Interviewer: The target is a bacterial VOC domain-containing protein: MREDGKIDYIEWPGGDLPATKAFYSAAFGWTFADYGPDYVAFEGQGTDGGFAKPQEGSSDRPLVILYAHDLEAMLDKVTAAGGVITAPIFSFPGGRRFHFTDPSGNELGVWSATGVE

The starting binder is a nanobody, numbered sequentially rather than by an antibody scheme: QVQLVESGGGSVQAGGSLRLSCAASGSTFSDYVFGWFRQAPGKEREGVAALNNESRSTYYADSVKGRFTVSLDNAKNTVYLQMNSLKPEDTALYYCAASEPHPHMLEIGGRYDYWGQGTQVTVSA

A model of the two together, with the target as the first chain:
Amino acid sequence: MREDGKIDYIEWPGGDLPATKAFYSAAFGWTFADYGPDYVAFEGQGTDGGFAKPQEGSSDRPLVILYAHDLEAMLDKVTAAGGVITAPIFSFPGGRRFHFTDPSGNELGVWSATGVE
Amino acid sequence: QVQLVESGGGSVQAGGSLRLSCAASGSTFSDYVFGWFRQAPGKEREGVAALNNESRSTYYADSVKGRFTVSLDNAKNTVYLQMNSLKPEDTALYYCAASEPHPHMLEIGGRYDYWGQGTQVTVSA
Repeated sequence: MREDGKIDYIEWPGGDLPATKAFYSAAFGWTFADYGPDYVAFEGQGTDGGFAKPQEGSSDRPLVILYAHDLEAMLDKVTAAGGVITAPIFSFPGGRRFHFTDPSGNELGVWSATGVE
Repeated sequence: QVQLVESGGGSVQAGGSLRLSCAASGSTFSDYVFGWFRQAPGKEREGVAALNNESRSTYYADSVKGRFTVSLDNAKNTVYLQMNSLKPEDTALYYCAASEPHPHMLEIGGRYDYWGQGTQVTVSA
């Protein structure tokens, strides 16, 4: 069960996805699901996550993604607490998400399975 | 034990229309994401359209925008793909897919846990 403000997913930059899968499988026993040639996902390794091939504007750092039931309310809370929105709420088939930077300069995401358009 | 069964495929002349159906059973689908995929001979499977049942948002591959419409009848748990202005390059085996919500922002081709067997669409020049 997802809870507001908890870490829910980590999205990692992935350069060479076959090599990345081989490394984590050999070293740590991870298994992966492929989402075409540009994304691989893993589950249950302390959190769920995926490795995505770089795109223009992609971060070169892991993106920690938190959960929120009410994404608009959470965006307001983040802003009120001093976070800087780097990507406003956008929609995608699996849900909605926004990105922000914290006071230390780390970029994070917040996502919701609930979609109000 | 989600099951997805496609129907409505067939042969049609270029410029024609077909409506695909995907009957879903074995779960409550109120927050599921549905997708339509296609695979032409010798090509990789590609995403065509997606529908998020909760938000009612729809998403389309550039190659089908304005010609295809995805929709859902919640009373029947049936997802539809209305295909208009069909072209020979739309010829493919079409698959319905479904999954729970997920945080990854893949455009159309996100993760789908359940797949149908496919229905053939053939468009003649």

How does it sit?

Designer: Its CDR2 meets the target around Phe92 and Pro93, while CDR3 lies across the target's aromatic Tyr9, Tyr35, Tyr39, Phe90 and Trp111. All structures and outcomes here are computed, not measured. Each design is compared with the parent, the best one so far.

Interviewer: What does p.Tyr59Phe + p.Ile108Asn + p.Tyr112Phe do?

Designer: Tyr59 in CDR2 hydrogen-bonds to the backbone of target Phe92 and rests against that residue and Pro93. In CDR3, Ile108 grazes target Pro93 and Tyr112 has no lasting contact. The score is about level, so the parent stays. Phe59 loses the bond but adds target Ser91, Phe112 reaches Pro93, and Asn108 makes no stable contact. Gains and losses may cancel.

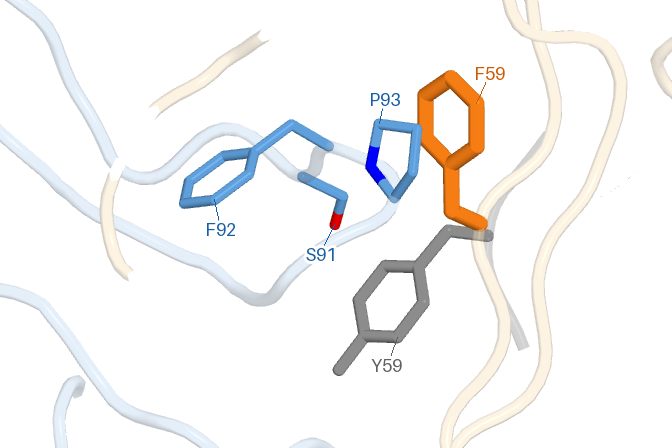
The site of p.Tyr59Phe near target Ser91, Phe92 and Pro93, with the old side chain gray, the new one orange and target residues blue. Only one of the repeated predictions is pictured each time, with dashes for its possible hydrogen bonds; the text follows the consensus of the predictions, so the two can differ.

Interviewer: And p.Met105Ala + p.Arg111Leu, in CDR3?

Designer: Met105 lies against target Phe90, Phe92 and Arg97; Arg111 touches target Tyr35 and forms a salt bridge with Glu43. This design is predicted to bind more tightly and becomes the parent. Ala105 keeps both phenylalanines, Leu111 meets target Tyr35 and Tyr39, and binder Asp113 gains a hydrogen bond to Tyr35. Nonpolar packing may outweigh the salt bridge, though the credit cannot be divided.

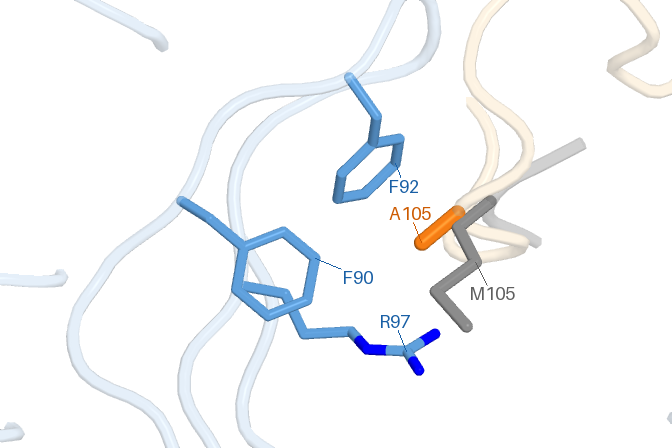
p.Met105Ala beside target Phe90, Phe92 and Arg97.

Interviewer: What about p.Glu107Phe?

Designer: Glu107, in CDR3, only brushes target Pro93. The design is far inferior by the score. No reliable pose emerges, so contacts cannot explain why.

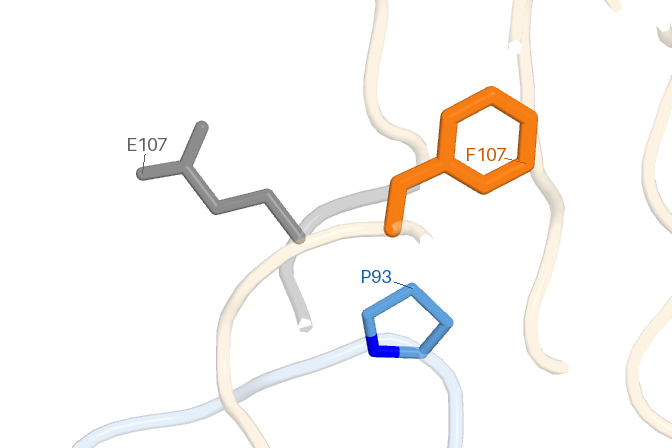
p.Glu107Phe overlaid on the parent's pose, near target Pro93.

Interviewer: How does p.Leu111Glu fare?

Designer: Leu111 sits against target Tyr35 and Tyr39. With glutamate, predicted binding is weaker. Glu111 keeps only Tyr35, and binder His104 loses its hydrogen bond to target Glu11. A carboxylate probably suits these rings poorly, especially with the target's acidic Glu43 nearby.

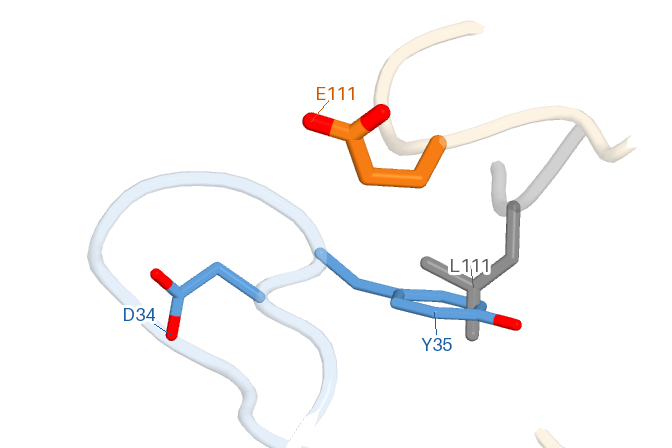
p.Leu111Glu beside target Asp34 and Tyr35.

Interviewer: What happens with p.His102Asn + p.His104Val + p.Leu106Gly?

Designer: All are in CDR3. His102 touches target Tyr9 and makes a backbone-to-backbone hydrogen bond with Gly94. His104 bonds to target Glu11 and leans on Tyr39, while Leu106 skims target Phe92 and Pro93. The result is superior by the score and takes over as parent. Asn102 preserves the backbone bond, Val104 contacts both Tyr9 and Tyr39, and Gly106 stays peripheral. Compact valine may fit well between the tyrosines, but its contribution is not isolated.

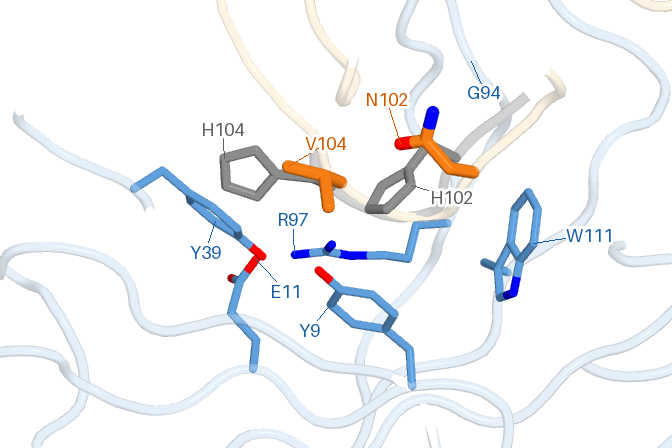
p.His104Val and p.His102Asn among target Tyr9, Glu11, Tyr39, Gly94, Arg97 and Trp111.

Interviewer: And p.Ala105Met + p.Tyr112Trp?

Designer: Ala105 rests on target Phe90 and Phe92, and Tyr112 is only faintly in contact with target Tyr35 and Pro93. The pair is predicted to bind more weakly. Met105 reaches target Arg97 again, while Trp112 remains marginal. Methionine may crowd the site, though tryptophan could also be responsible.

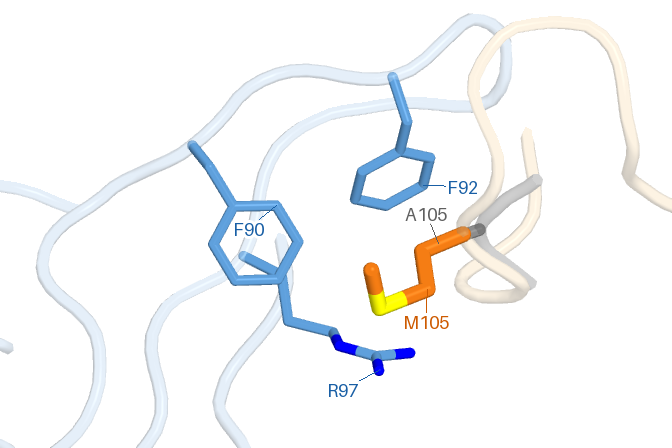
p.Ala105Met with target Phe90, Phe92 and Arg97.

Interviewer: What does p.Phe29Leu do in CDR1?

Designer: Phe29 has no persistent contact with the target. The score hardly moves, and the parent stays. Leu29 is equally uninvolved, which probably explains the tolerance, although binder Ser55 loses contact with target Val116.

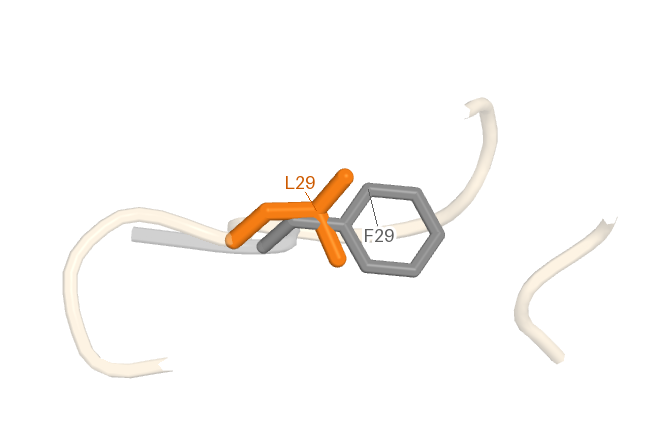
p.Phe29Leu, with no target residue close enough to draw.

Interviewer: How does p.Glu107Phe behave in this parent?

Designer: Here Glu107 makes no stable target contact. Predicted binding is much weaker. Phe107 finds no partner either, while binder Leu111 loses target Tyr39 and binder Asp113 loses its bond to target Tyr35. Despite new contacts elsewhere, this suggests an indirect disturbance of CDR3.

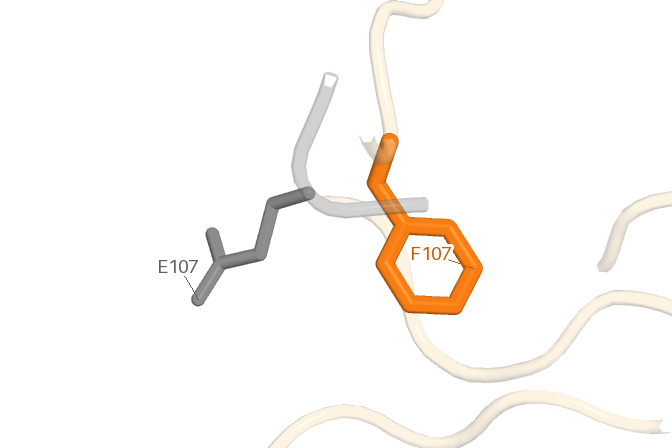
p.Glu107Phe with the old binder overlaid on the new pose and no target residue close enough to draw.

Interviewer: What about p.Asn102Ser + p.Val104His + p.Ala105Met?

Designer: Asn102 bonds to the backbone of target Gly94, Val104 meets target Tyr9 and Tyr39, and Ala105 meets target Phe90 and Phe92. By the score, this design is greatly inferior. Ser102 keeps the bond, but His104 lacks the Tyr9 contact and Met105 extends to target Arg97. Extra bulk at 104 and 105 is a plausible cause, though serine may contribute.

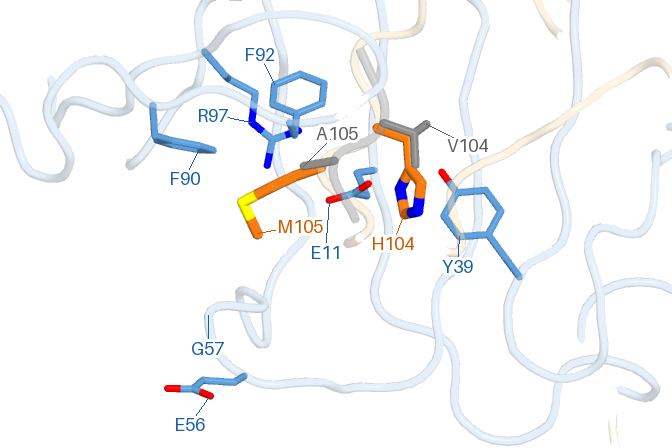
p.Val104His and p.Ala105Met near target Glu11, Tyr39, Phe90, Phe92 and Arg97.

Interviewer: And p.Glu107Phe + p.Ile108Tyr?

Designer: Glu107 stays clear of the target, and Ile108 just grazes target Pro93. The design is predicted to bind more weakly. Phe107 now touches Pro93, and Tyr108 lies on target Tyr35 and Tyr39. Yet binder Leu111 again loses Tyr39, and binder Asp113 its bond to Tyr35. The new rings seem to replace useful contacts rather than add to them.

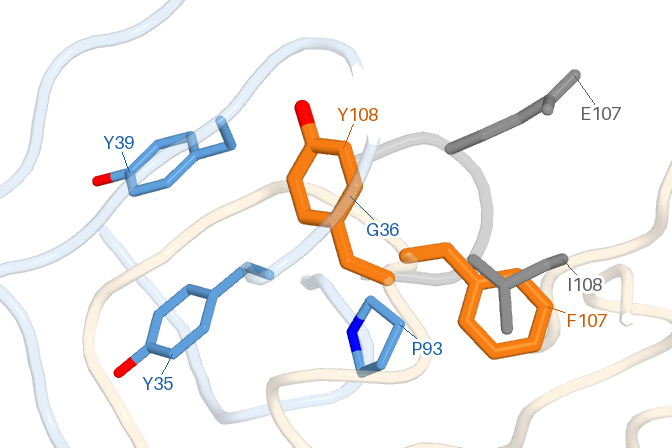
p.Ile108Tyr and p.Glu107Phe near target Tyr35, Gly36, Tyr39 and Pro93.

Interviewer: How does p.Asn102Asp + p.Ala105Thr + p.Gly106Ala fare?

Designer: Asn102 holds the backbone bond to target Gly94, Ala105 sits on target Phe90 and Phe92, and Gly106 brushes target Phe92 and Pro93. Much weaker binding is predicted. Asp102 loses the bond, Thr105 reaches target Arg97, and Ala106 remains at the margin. The lost bond may matter most, but the substitutions are not separated.

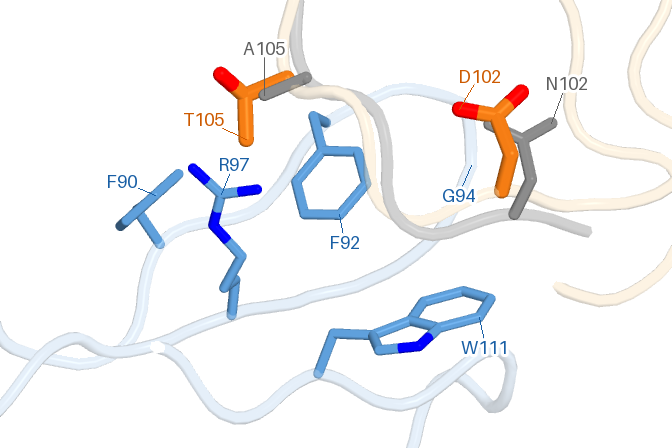
p.Ala105Thr and p.Asn102Asp beside target Phe90, Phe92, Gly94, Arg97 and Trp111.

Interviewer: What does p.Tyr112Asp do?

Designer: Tyr112 lightly touches target Tyr35 and Pro93. The variant is inferior by the score. Asp112 hydrogen-bonds to Tyr35, but binder Leu111 leaves target Tyr35 and Tyr39, and binder Val104 trades target Tyr9 for Tyr35. The new bond apparently fails to repay the disrupted packing.

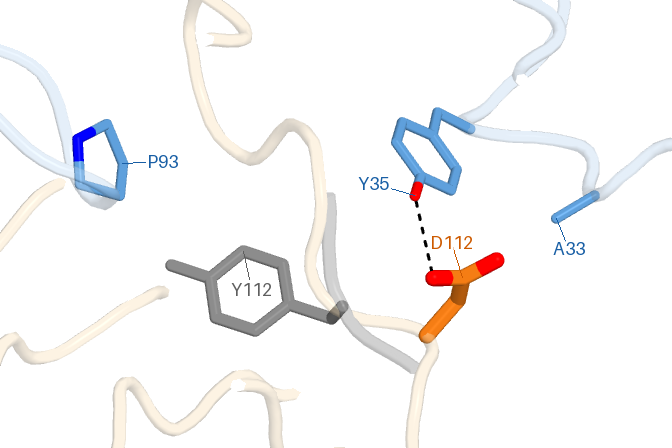
p.Tyr112Asp near target Ala33, Tyr35 and Pro93.

Interviewer: And p.Tyr59Pro + p.Leu111Tyr?

Designer: Tyr59 bonds to the backbones of target Phe92 and Glu117 and contacts Phe92, Pro93 and Val116. Leu111 lies on target Tyr35 and Tyr39. This design is predicted to bind far more weakly. Its pose is too uncertain to read contacts from. Proline removes a ring and could distort the binder's strand, and tyrosine may be too bulky at 111.

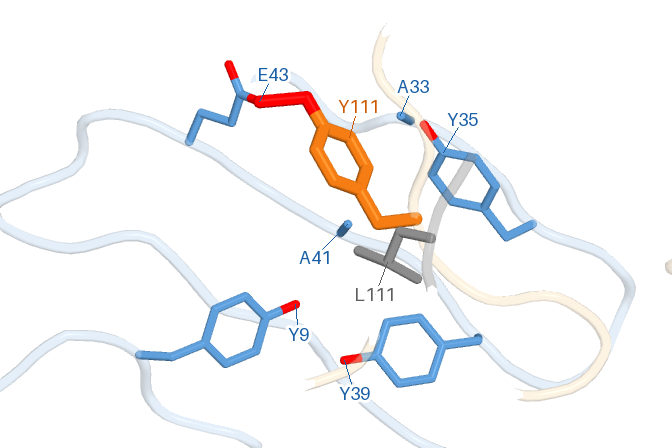
p.Leu111Tyr among target Tyr9, Ala33, Tyr35, Tyr39, Ala41 and Glu43.

Interviewer: What about p.Asn102Ser + p.Gly106Leu + p.Leu111Arg?

Designer: Asn102 pairs with the backbone of target Gly94, Gly106 skims target Phe92 and Pro93, and Leu111 covers target Tyr35 and Tyr39. The combination is inferior by the score. Ser102 retains the bond, Leu106 touches Tyr39, and Arg111 restores the salt bridge to target Glu43. However, position 111 loses Tyr39 and binder Asp113 loses its bond to Tyr35, a trade that looks unfavorable.

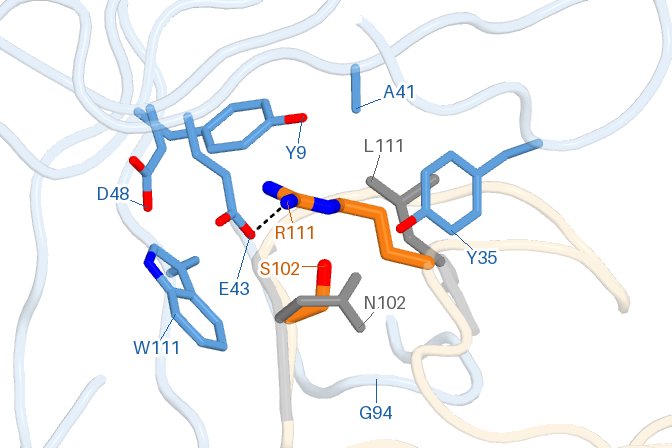
p.Leu111Arg and p.Asn102Ser with target Tyr9, Tyr35, Glu43, Gly94 and Trp111.

Interviewer: How does p.Asn102Leu fare?

Designer: Asn102's contact is its backbone bond to target Gly94. Predicted binding becomes much weaker. Leu102 loses that bond and only grazes target Phe92, Gly94 and Trp111. Histidine, asparagine and serine support the bond while aspartate and leucine do not, so a neutral polar side chain may help position the backbone.

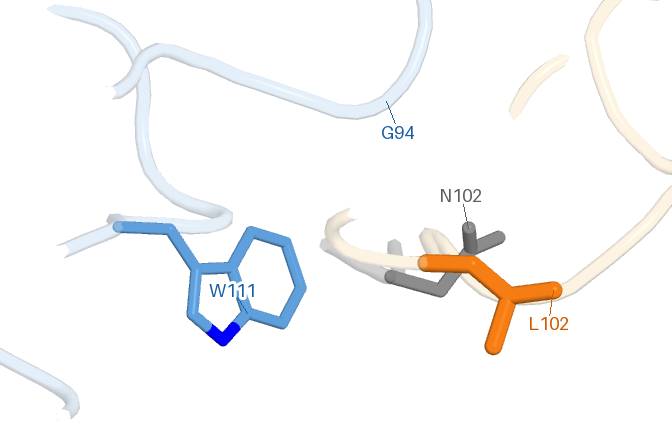
p.Asn102Leu beside target Gly94 and Trp111.

Interviewer: And p.Tyr59Phe alone?

Designer: Tyr59 bonds to the backbones of target Phe92 and Glu117, with its ring against Phe92, Pro93 and Val116. The design is predicted to bind more tightly and becomes the parent. Phe59 gives up the bonds, keeps the packing and adds target Ser91. The ring probably settles better without its hydroxyl. The earlier level result involved other substitutions and a different parent, which may have masked this.

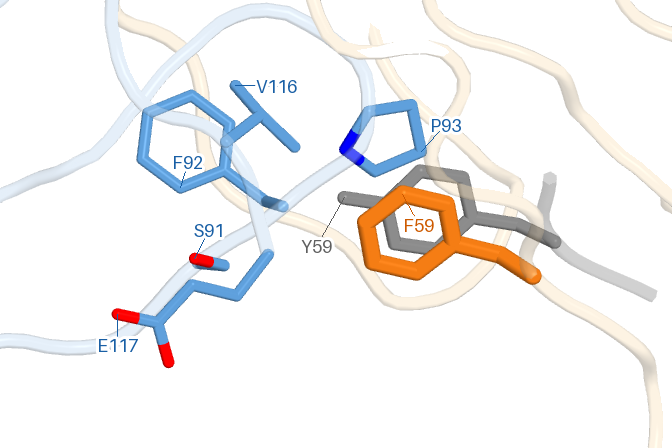
p.Tyr59Phe among target Ser91, Phe92, Pro93, Val116 and Glu117.

Interviewer: What happens with p.Arg56Gly + p.Phe59Tyr + p.Ile108Tyr?

Designer: Arg56 in CDR2 has no lasting target contact, Phe59 touches target Ser91, Phe92, Pro93 and Val116, and Ile108 brushes Pro93. The outcome is inferior by the score. Tyr59 keeps only Phe92 and Pro93, and neither Gly56 nor Tyr108 engages the target. That fits a preference for phenylalanine at 59, though the other substitutions may contribute.

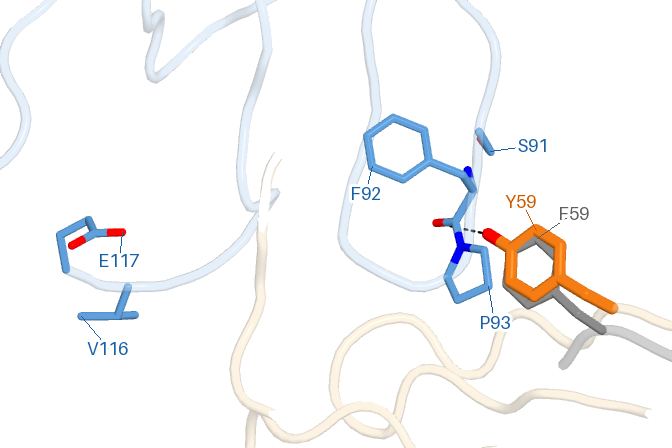
p.Phe59Tyr near target Ser91, Phe92, Pro93, Val116 and Glu117.

Interviewer: Which design is best overall?

Designer: The one carrying p.Tyr59Phe + p.His102Asn + p.His104Val + p.Met105Ala + p.Leu106Gly + p.Arg111Leu. It is far superior to the start by the score, and its interface is predicted with confidence.

Its sequence is: QVQLVESGGGSVQAGGSLRLSCAASGSTFSDYVFGWFRQAPGKEREGVAALNNESRSTFYADSVKGRFTVSLDNAKNTVYLQMNSLKPEDTALYYCAASEPNPVAGEIGGLYDYWGQGTQVTVSA

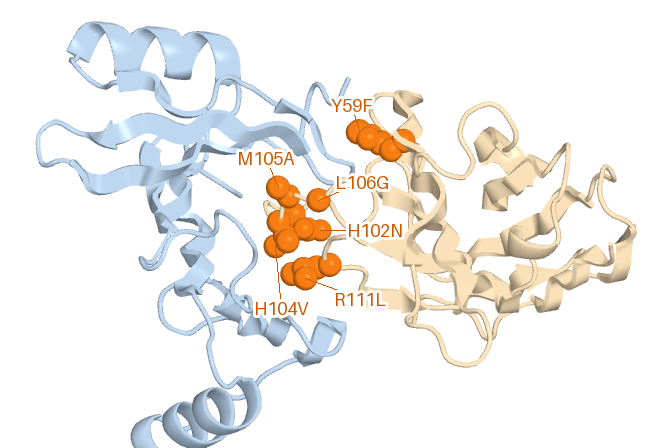
The final complex, with the target pale blue, the binder pale orange and side chains that differ from the start as orange spheres.

Interviewer: What does this target want from a binder?

Designer: The predictions favor modest nonpolar side chains against its aromatic surface: binder Val104 on target Tyr9 and Tyr39, Ala105 on Phe90 and Phe92, and Leu111 on Tyr35 and Tyr39, although Val104 and Ala105 are only seen to help in combination. Binder Phe59 supplies a ring against target Phe92, Pro93 and Val116, and binder Pro101 and Pro103 rest on target Trp111.

They also favor a neutral polar residue at binder position 102, preserving the backbone bond to target Gly94. Further hydrogen bonds run from binder Pro103's backbone to target Arg97, from binder Asp113 to target Tyr35, and from CDR2 to the backbones of target Pro93 and Val116.

On the binder, they argue against leucine at 102, phenylalanine at 107, charge at 111 and aspartate at 112, and less firmly against aspartate at 102, extra bulk at 104 or 105 and proline at 59. In these models, a new hydrogen bond or salt bridge does not make up for lost packing on the target's tyrosines.